A phenylalanine on a helix, surrounded by charged and polar side chains, was the most distinctive residue of this site on a GIY-YIG nuclease family protein from Bacillota. The design set against it was a helical minibinder of 86 residues. All structures and changes in binding described here were predicted, and none was measured.

Target sequence: MEKHSRKELKEQYKNRVVIGGVYCIKCNANGRMWIKSTKDMQSVKKRFEFFTETNTCPEMCMFAEWNQYGSETFSFAVLEELKKGETQTEREFSDDIDALLEMWIESKDSKI

Starting binder: SDELLRRLIRIIKALFESGSAYQPELRARARAVKAEARERGELTPGLEALVDVALDFADSDPDDPIVQDRYLEPLLDIYREIRRAQ

Backbone model:
Amino acid sequence: MEKHSRKELKEQYKNRVVIGGVYCIKCNANGRMWIKSTKDMQSVKKRFEFFTETNTCPEMCMFAEWNQYGSETFSFAVLEELKKGETQTEREFSDDIDALLEMWIESKDSKI
Amino acid sequence: SDELLRRLIRIIKALFESGSAYQPELRARARAVKAEARERGELTPGLEALVDVALDFADSDPDDPIVQDRYLEPLLDIYREIRRAQ
Repeated sequence: MEKHSRKELKEQYKNRVVIGGVYCIKCNANGRMWIKSTKDMQSVKKRFEFFTETNTCPEMCMFAEWNQYGSETFSFAVLEELKKGETQTEREFSDDIDALLEMWIESKDSKI
Repeated sequence: SDELLRRLIRIIKALFESGSAYQPELRARARAVKAEARERGELTPGLEALVDVALDFADSDPDDPIVQDRYLEPLLDIYREIRRAQ
């Protein structure tokens, strides 16, 4: 078992590539979509895998479709990734992600 | 016996969603699942491993995304082992 020092762990955290963005969870049985944002795309993708494999509804707003159609009808899609800049603050990154989310929601609402 | 596993999975989900806000309650509920499983003679090695890793997650900083990412794969791997044994 390889053990990292506390200093090495802090350096890995500081130097990691931070990729957030906008993703979609879709119920393929009825086509309903939930567009969401994240500051950590890898983490939310892993969570979706956990919830679908354990048959645990990810959010209350999805419960009706989850219960009616089952977890296997749900899919996860990355809509757009956003890499955090080296000099970008956490607040600036969060603001960019919020703006990106708003753009995607407006784009979906204008499609008929 | 599937009831105890489903209860534990809901506790694990709550740890990811609620973080430290409900950590003492969630920890107590996970310990209760372990105790009930032991009393019923249903504490399999897989269920025990899942509870123990969940308790370790609860005792960590569950709001920290690095901590959350570290626990996702072990928890899922143990769950898969439990399902494979059924």

That phenylalanine was the target's Phe50, and the binder met it with Ile12 from helix 1 and Leu72 and Leu76 from helix 4. Each trial modified the best design so far, called the parent.

The first trial put leucine in place of Phe16, a helix 1 residue that only grazed the target's Arg47. Predicted affinity increased. Leu16 rested against the target's Phe50 and hydrogen-bonded to Arg47 through its backbone, while the binder's Pro65 reached the target's Tyr13. The smaller side chain probably let the helix settle more snugly. Leu16 was carried forward.

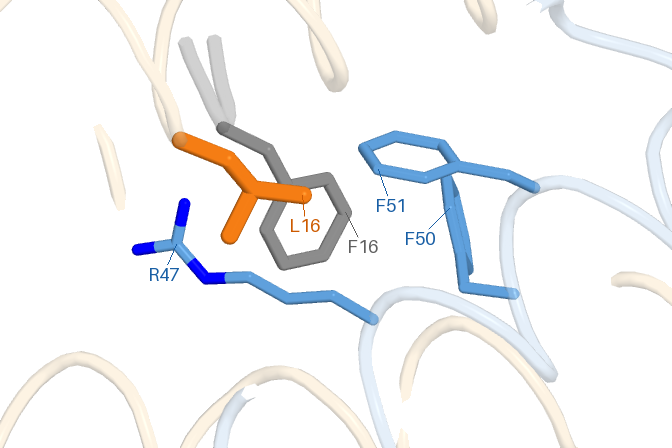
Leucine in place of Phe16 near the target's Arg47, Phe50 and Phe51, with the old side chain gray, the new one orange and target residues blue. Here and below, any dashes link polar atoms that lie close in one sampled model; the description keeps to bonds found in a majority of the models.

Next came phenylalanine in place of Tyr79, which lay against the target's Thr54 from helix 4. Predicted affinity was essentially unchanged, and the parent stayed. Phe79 touched both Glu53 and Thr54 of the target, with small contact gains and losses elsewhere. The tyrosine hydroxyl apparently contributed little.

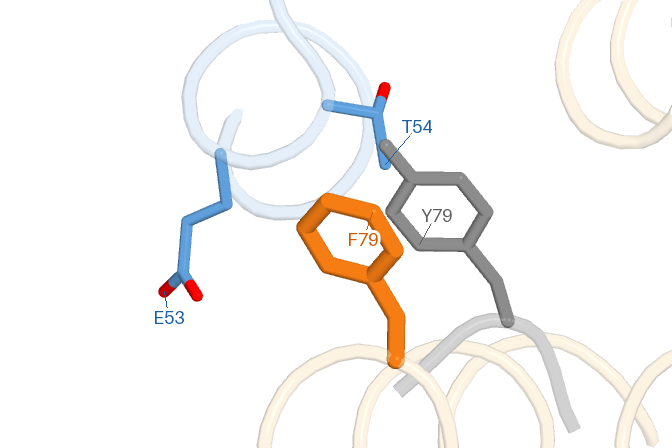
Phenylalanine in place of Tyr79, with the target's Glu53 and Thr54.

Leu75 on helix 4 made only glancing contact with the target's Phe50, and the following trial put isoleucine in its place. The modelled interface held level, so the leucine remained. Ile75 did pack against Phe50, but that closer contact brought no evident benefit.

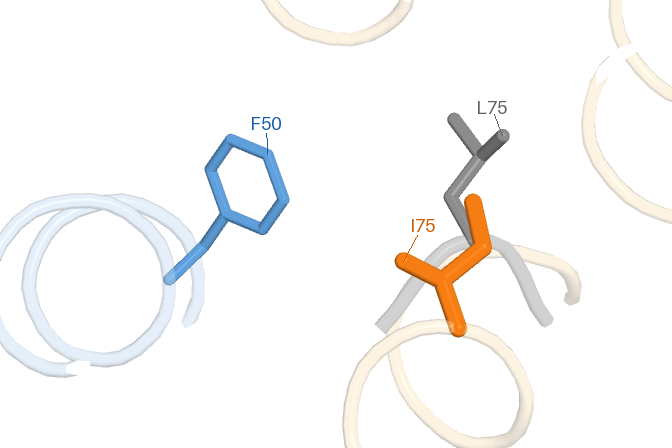
Isoleucine in place of Leu75, beside the target's Phe50.

Alanine in place of Arg80 changed a helix 4 residue that formed salt bridges with the target's Glu49 and Glu53. The substitution was expected to reduce affinity and was not kept. Ala80 made no lasting contact, and a new one between the binder's Leu16 and the target's Arg47 did not compensate. The acidic pair had presumably lost a useful positive partner.

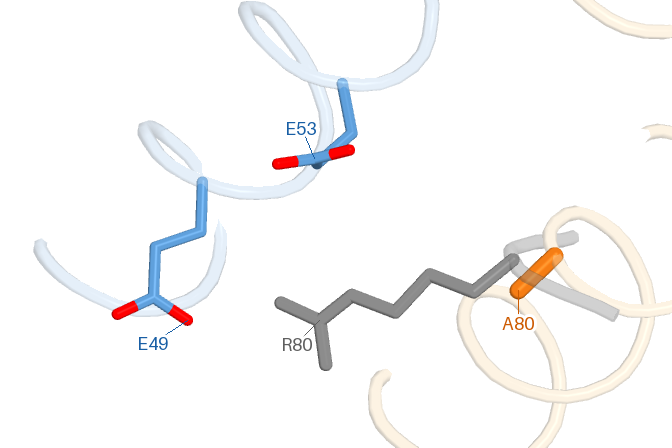
Alanine in place of Arg80, with the target's Glu49 and Glu53.

One trial combined threonine in place of Ile78, which had no consistent target contact, with aspartate in place of Tyr79, the neighbor of the target's Thr54. This was a far poorer predicted binder and was dropped. No reliable binding mode emerged. Aspartate may have replaced ring packing with an unwelcome charge near the target's Glu53, and threonine may have weakened helix 4, but their effects could not be separated.

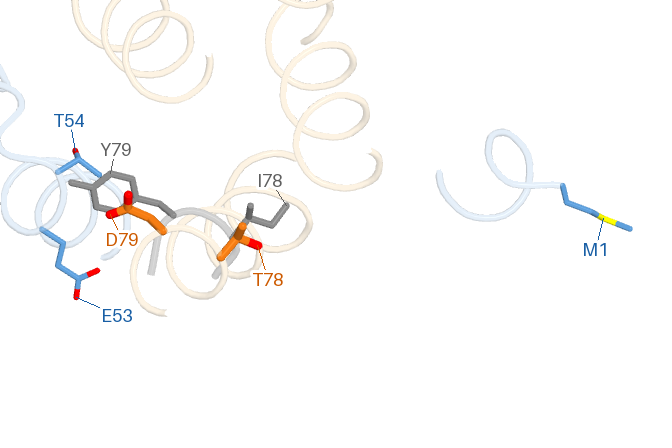
Aspartate in place of Tyr79 and threonine in place of Ile78, with the target's Met1, Glu53 and Thr54.

Methionine in place of Pro74 altered a helix 4 position that brushed the target's Met1. Predicted binding stayed about the same, and the proline was retained. Met74 found no steady partner, and the binder's Gln68 lost its hydrogen bond to the target's Arg47, evidently at little net cost.

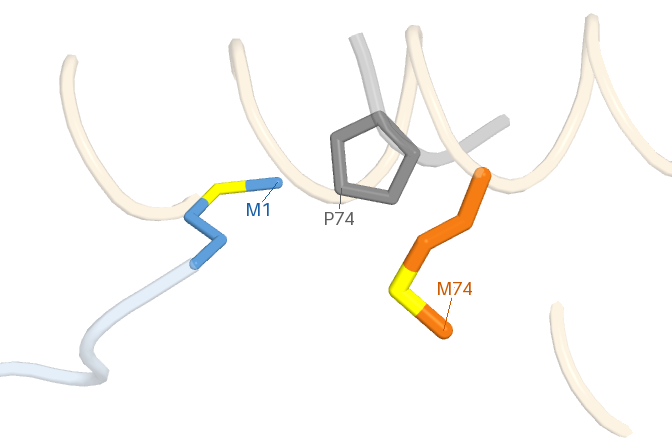
Methionine in place of Pro74, near the target's Met1.

On helix 3, isoleucine was tried in place of Val53, which had no regular contact with the target. The result was a comparable predicted binder, leaving the parent as it was. Ile53 also stayed clear of the target. A salt bridge appeared between the binder's Glu73 and the target's Lys46, without a discernible benefit.

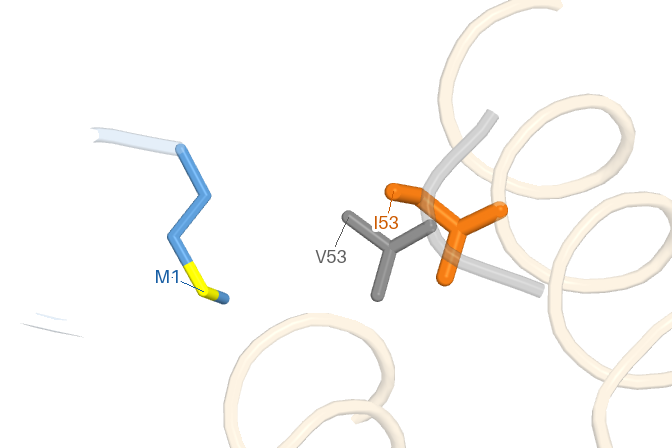
Isoleucine in place of Val53, with the target's Met1.

Another pairing put glutamine in place of Arg10 on helix 1 and aspartate in place of Ile66 on helix 4. The arginine had no stable target contact, whereas the isoleucine leaned on the target's Lys10 and Tyr13. Together they were predicted to stabilize the complex, and both entered the parent. Gln10 just reached the target's Thr56 and Asp66 held no steady contact, so the contacts did not explain the gain. A more negative binder may have suited this lysine- and arginine-rich site, though neither substitution could be credited alone.

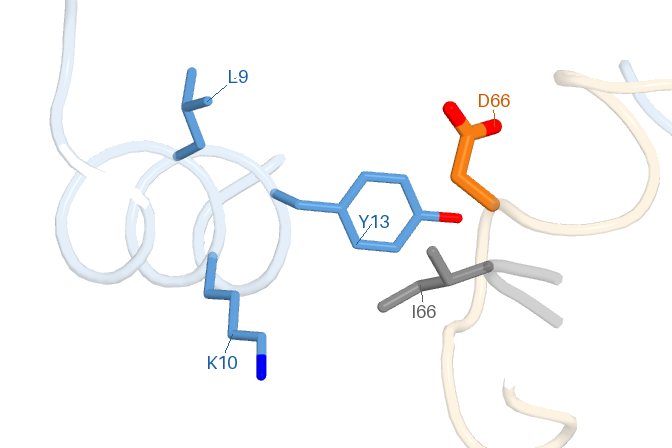
Aspartate in place of Ile66, with the target's Leu9, Lys10 and Tyr13.

Arginine in place of Leu72 changed a helix 4 side chain nestled among the target's Lys46, Arg47 and Phe50. Predicted affinity decreased sharply, and the leucine stayed. The variant could not be placed on the target with confidence. Leucine could cover both the ring and the hydrocarbon stems of the basic residues, whereas arginine would likely have forced a positive charge between two others.

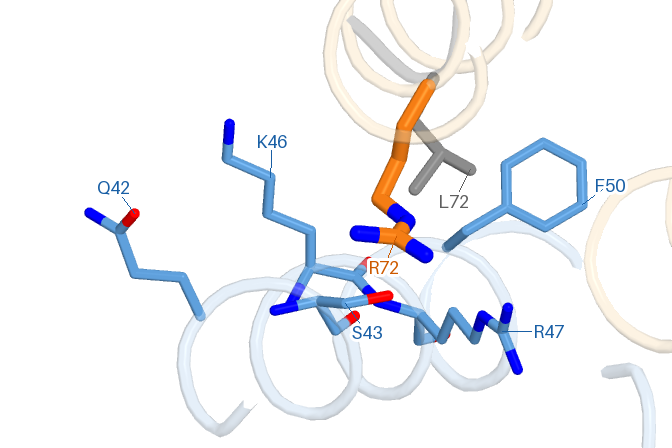
Arginine in place of Leu72, laid onto the parent's pose, with the target's Gln42, Ser43, Lys46, Arg47 and Phe50.

A turn further along, isoleucine was tried in place of Leu76, which lay against the target's Glu49, Phe50 and Glu53. The modelled interface deteriorated, and the substitution was set aside. The binder adopted a different pose, with Ile76 against the target's Lys46, Arg47 and Phe50. Isoleucine branches closer to the backbone, so it may not have fitted the original spot despite being similarly hydrophobic.

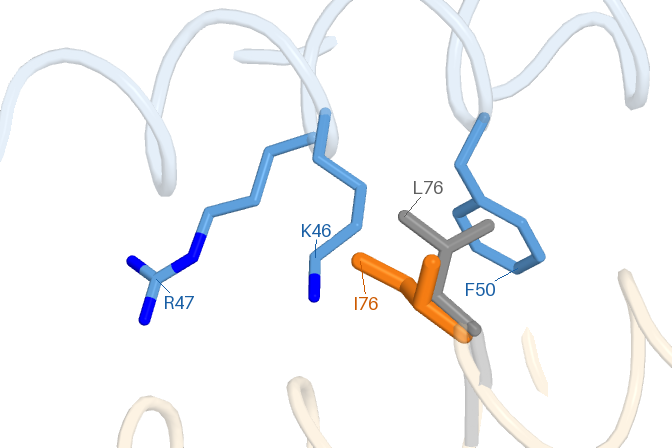
Isoleucine in place of Leu76, with the parent laid onto the new pose and the target's Lys46, Arg47 and Phe50 drawn.

Lysine in place of Leu16 revisited the residue that touched the target's Phe50 and made a backbone hydrogen bond to its Arg47. This was predicted to destabilize the complex severely, so Leu16 remained. No convincing pose was found. A charged amine was probably ill suited to a spot between aromatic rings and an arginine.

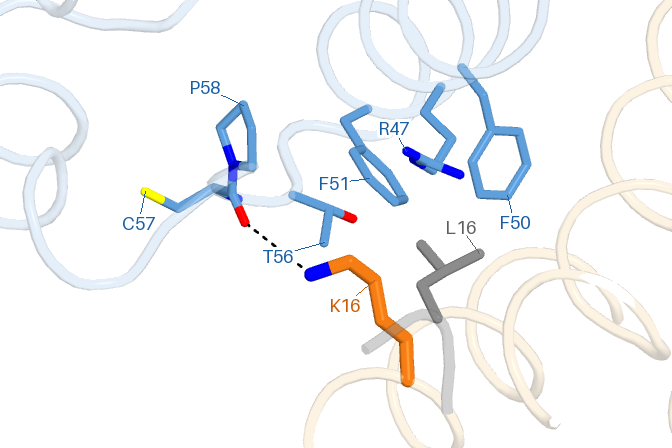
Lysine in place of Leu16, with the target's Arg47, Phe50, Phe51, Thr56, Cys57 and Pro58.

Glutamate was then put in place of Arg80, the partner of the target's Glu49 and Glu53. It was expected to reduce affinity greatly and was discarded. Glu80 sat close to the like charge of Glu53, and the binder's Leu76 lost touch with Glu49. Alongside the milder loss with alanine, this suggested that removing the attraction was costly and adding repulsion costlier still.

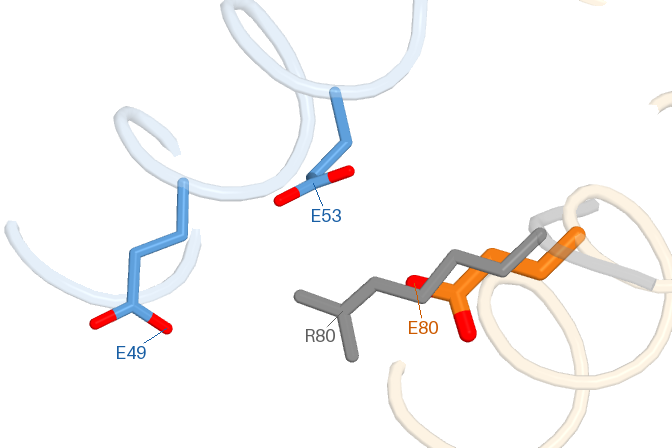
Glutamate in place of Arg80, facing the target's Glu49 and Glu53.

Tryptophan in place of Pro65 put a large ring at a helix 4 position with no steady target contact in this parent. Predicted affinity hardly moved, and the parent stood. Trp65 lay against the target's Tyr13, and the binder's Leu16 picked up the target's Phe51. Why these additions brought no gain was unclear.

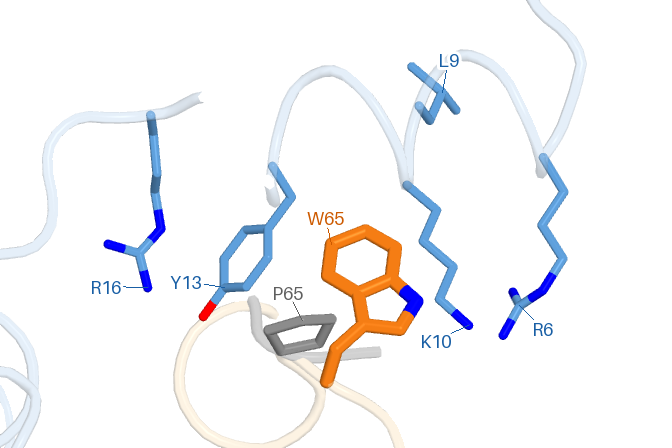
Tryptophan in place of Pro65, with the target's Arg6, Leu9, Lys10, Tyr13 and Arg16.

Tyrosine in place of Ile12 was combined with asparagine in place of Leu76. Both original residues touched the target's Phe50, and Leu76 also reached its Glu49 and Glu53. The variant was a much poorer predicted binder and went no further. Its position on the target was too uncertain to assign contacts. Added bulk on one side of Phe50 and added polarity on the other could each have spoiled the fit.

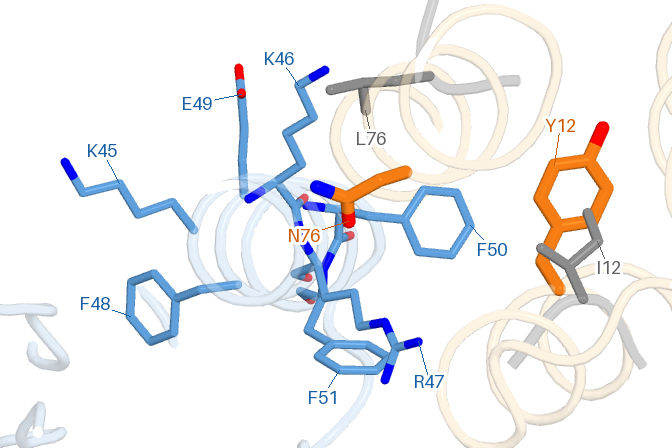
Asparagine in place of Leu76 and tyrosine in place of Ile12, laid onto the parent's pose, with the target's Lys45 through Phe51.

Leucine in place of Asp69 changed a helix 4 residue lying near the target's similarly charged Asp40. The modelled interface improved, and Leu69 joined the parent. It packed against the target's Tyr13, Gln42 and Lys46. Elsewhere, the binder's Tyr79 reached the target's Glu53, and Leu16 gained Phe51 while losing its backbone bond to Arg47. The substitution plausibly both relieved repulsion and supplied nonpolar surface between two target helices.

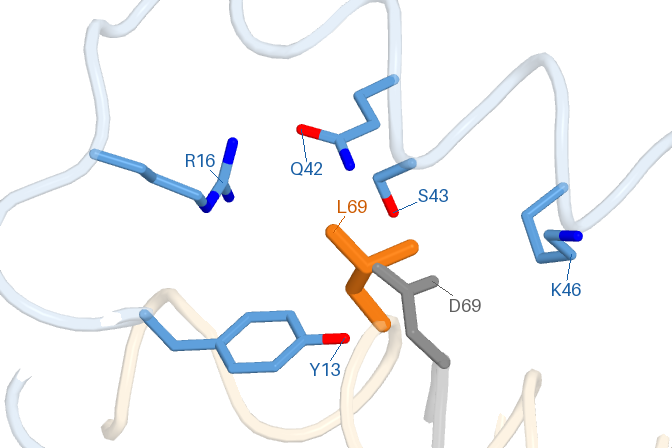
Leucine in place of Asp69, with the target's Tyr13, Arg16, Gln42, Ser43 and Lys46.

Alanines were then placed on helix 4, in place of Asp66 and Arg70. In this parent, Asp66 touched the target's Tyr13 and Arg16, forming a salt bridge with the latter, and Arg70 lay against the target's Lys10. The pair was expected to enhance affinity and was kept. Ala66 met the target's Tyr13 and Lys14, and Ala70 its Leu9, Lys10 and Tyr13. The binder's Val53, Asp56 and Pro65 also engaged the target's Arg6, Lys3 and Asp40, respectively, although Tyr79 lost Glu53. Short side chains probably allowed a closer approach with less charge repulsion, but neither alanine was tested alone.

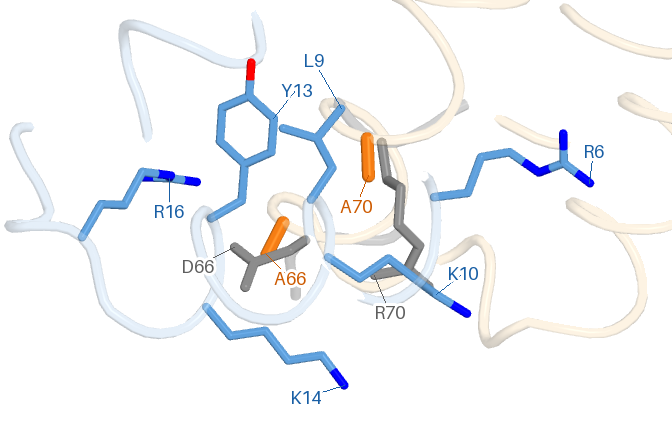
Alanines in place of Asp66 and Arg70, with the target's Arg6, Leu9, Lys10, Tyr13, Lys14 and Arg16.

That variant was the best overall, a far better predicted binder than the start, with a confidently modelled interface. It differed from the start at Gln10, Leu16, Ala66, Leu69 and Ala70.

Final binder: SDELLRRLIQIIKALLESGSAYQPELRARARAVKAEARERGELTPGLEALVDVALDFADSDPDDPAVQLAYLEPLLDIYREIRRAQ

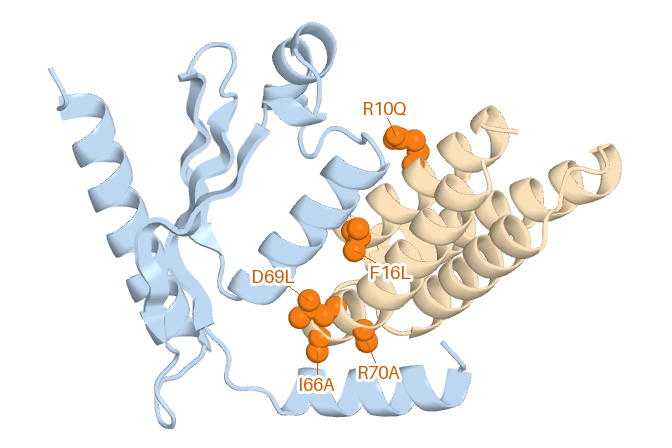
The final complex, with the target pale blue, the binder pale orange and the side chains that differ from the start as orange spheres.

The predictions favored a nonpolar cluster around the target's Phe50 and Phe51, formed by the binder's Ile9, Ile12, Leu16, Leu72 and Leu76. Leucine was preferred to phenylalanine at position 16 and to isoleucine at 76. Beside the cluster, they favored arginine at binder position 80 for the target's Glu49 and Glu53, and accepted either aromatic ring tried at 79. Toward the target's Tyr13, they favored leucine at binder position 69 and alanines together at 66 and 70, with the binder's Asp56 pairing with the target's Lys3 and Arg6 in the final model.

The things to avoid, by the same predictions, were positive charge at binder positions 16 and 72, and negative charge at 69 and especially 80. Extra contact alone, as at 65 and 75, brought no predicted gain.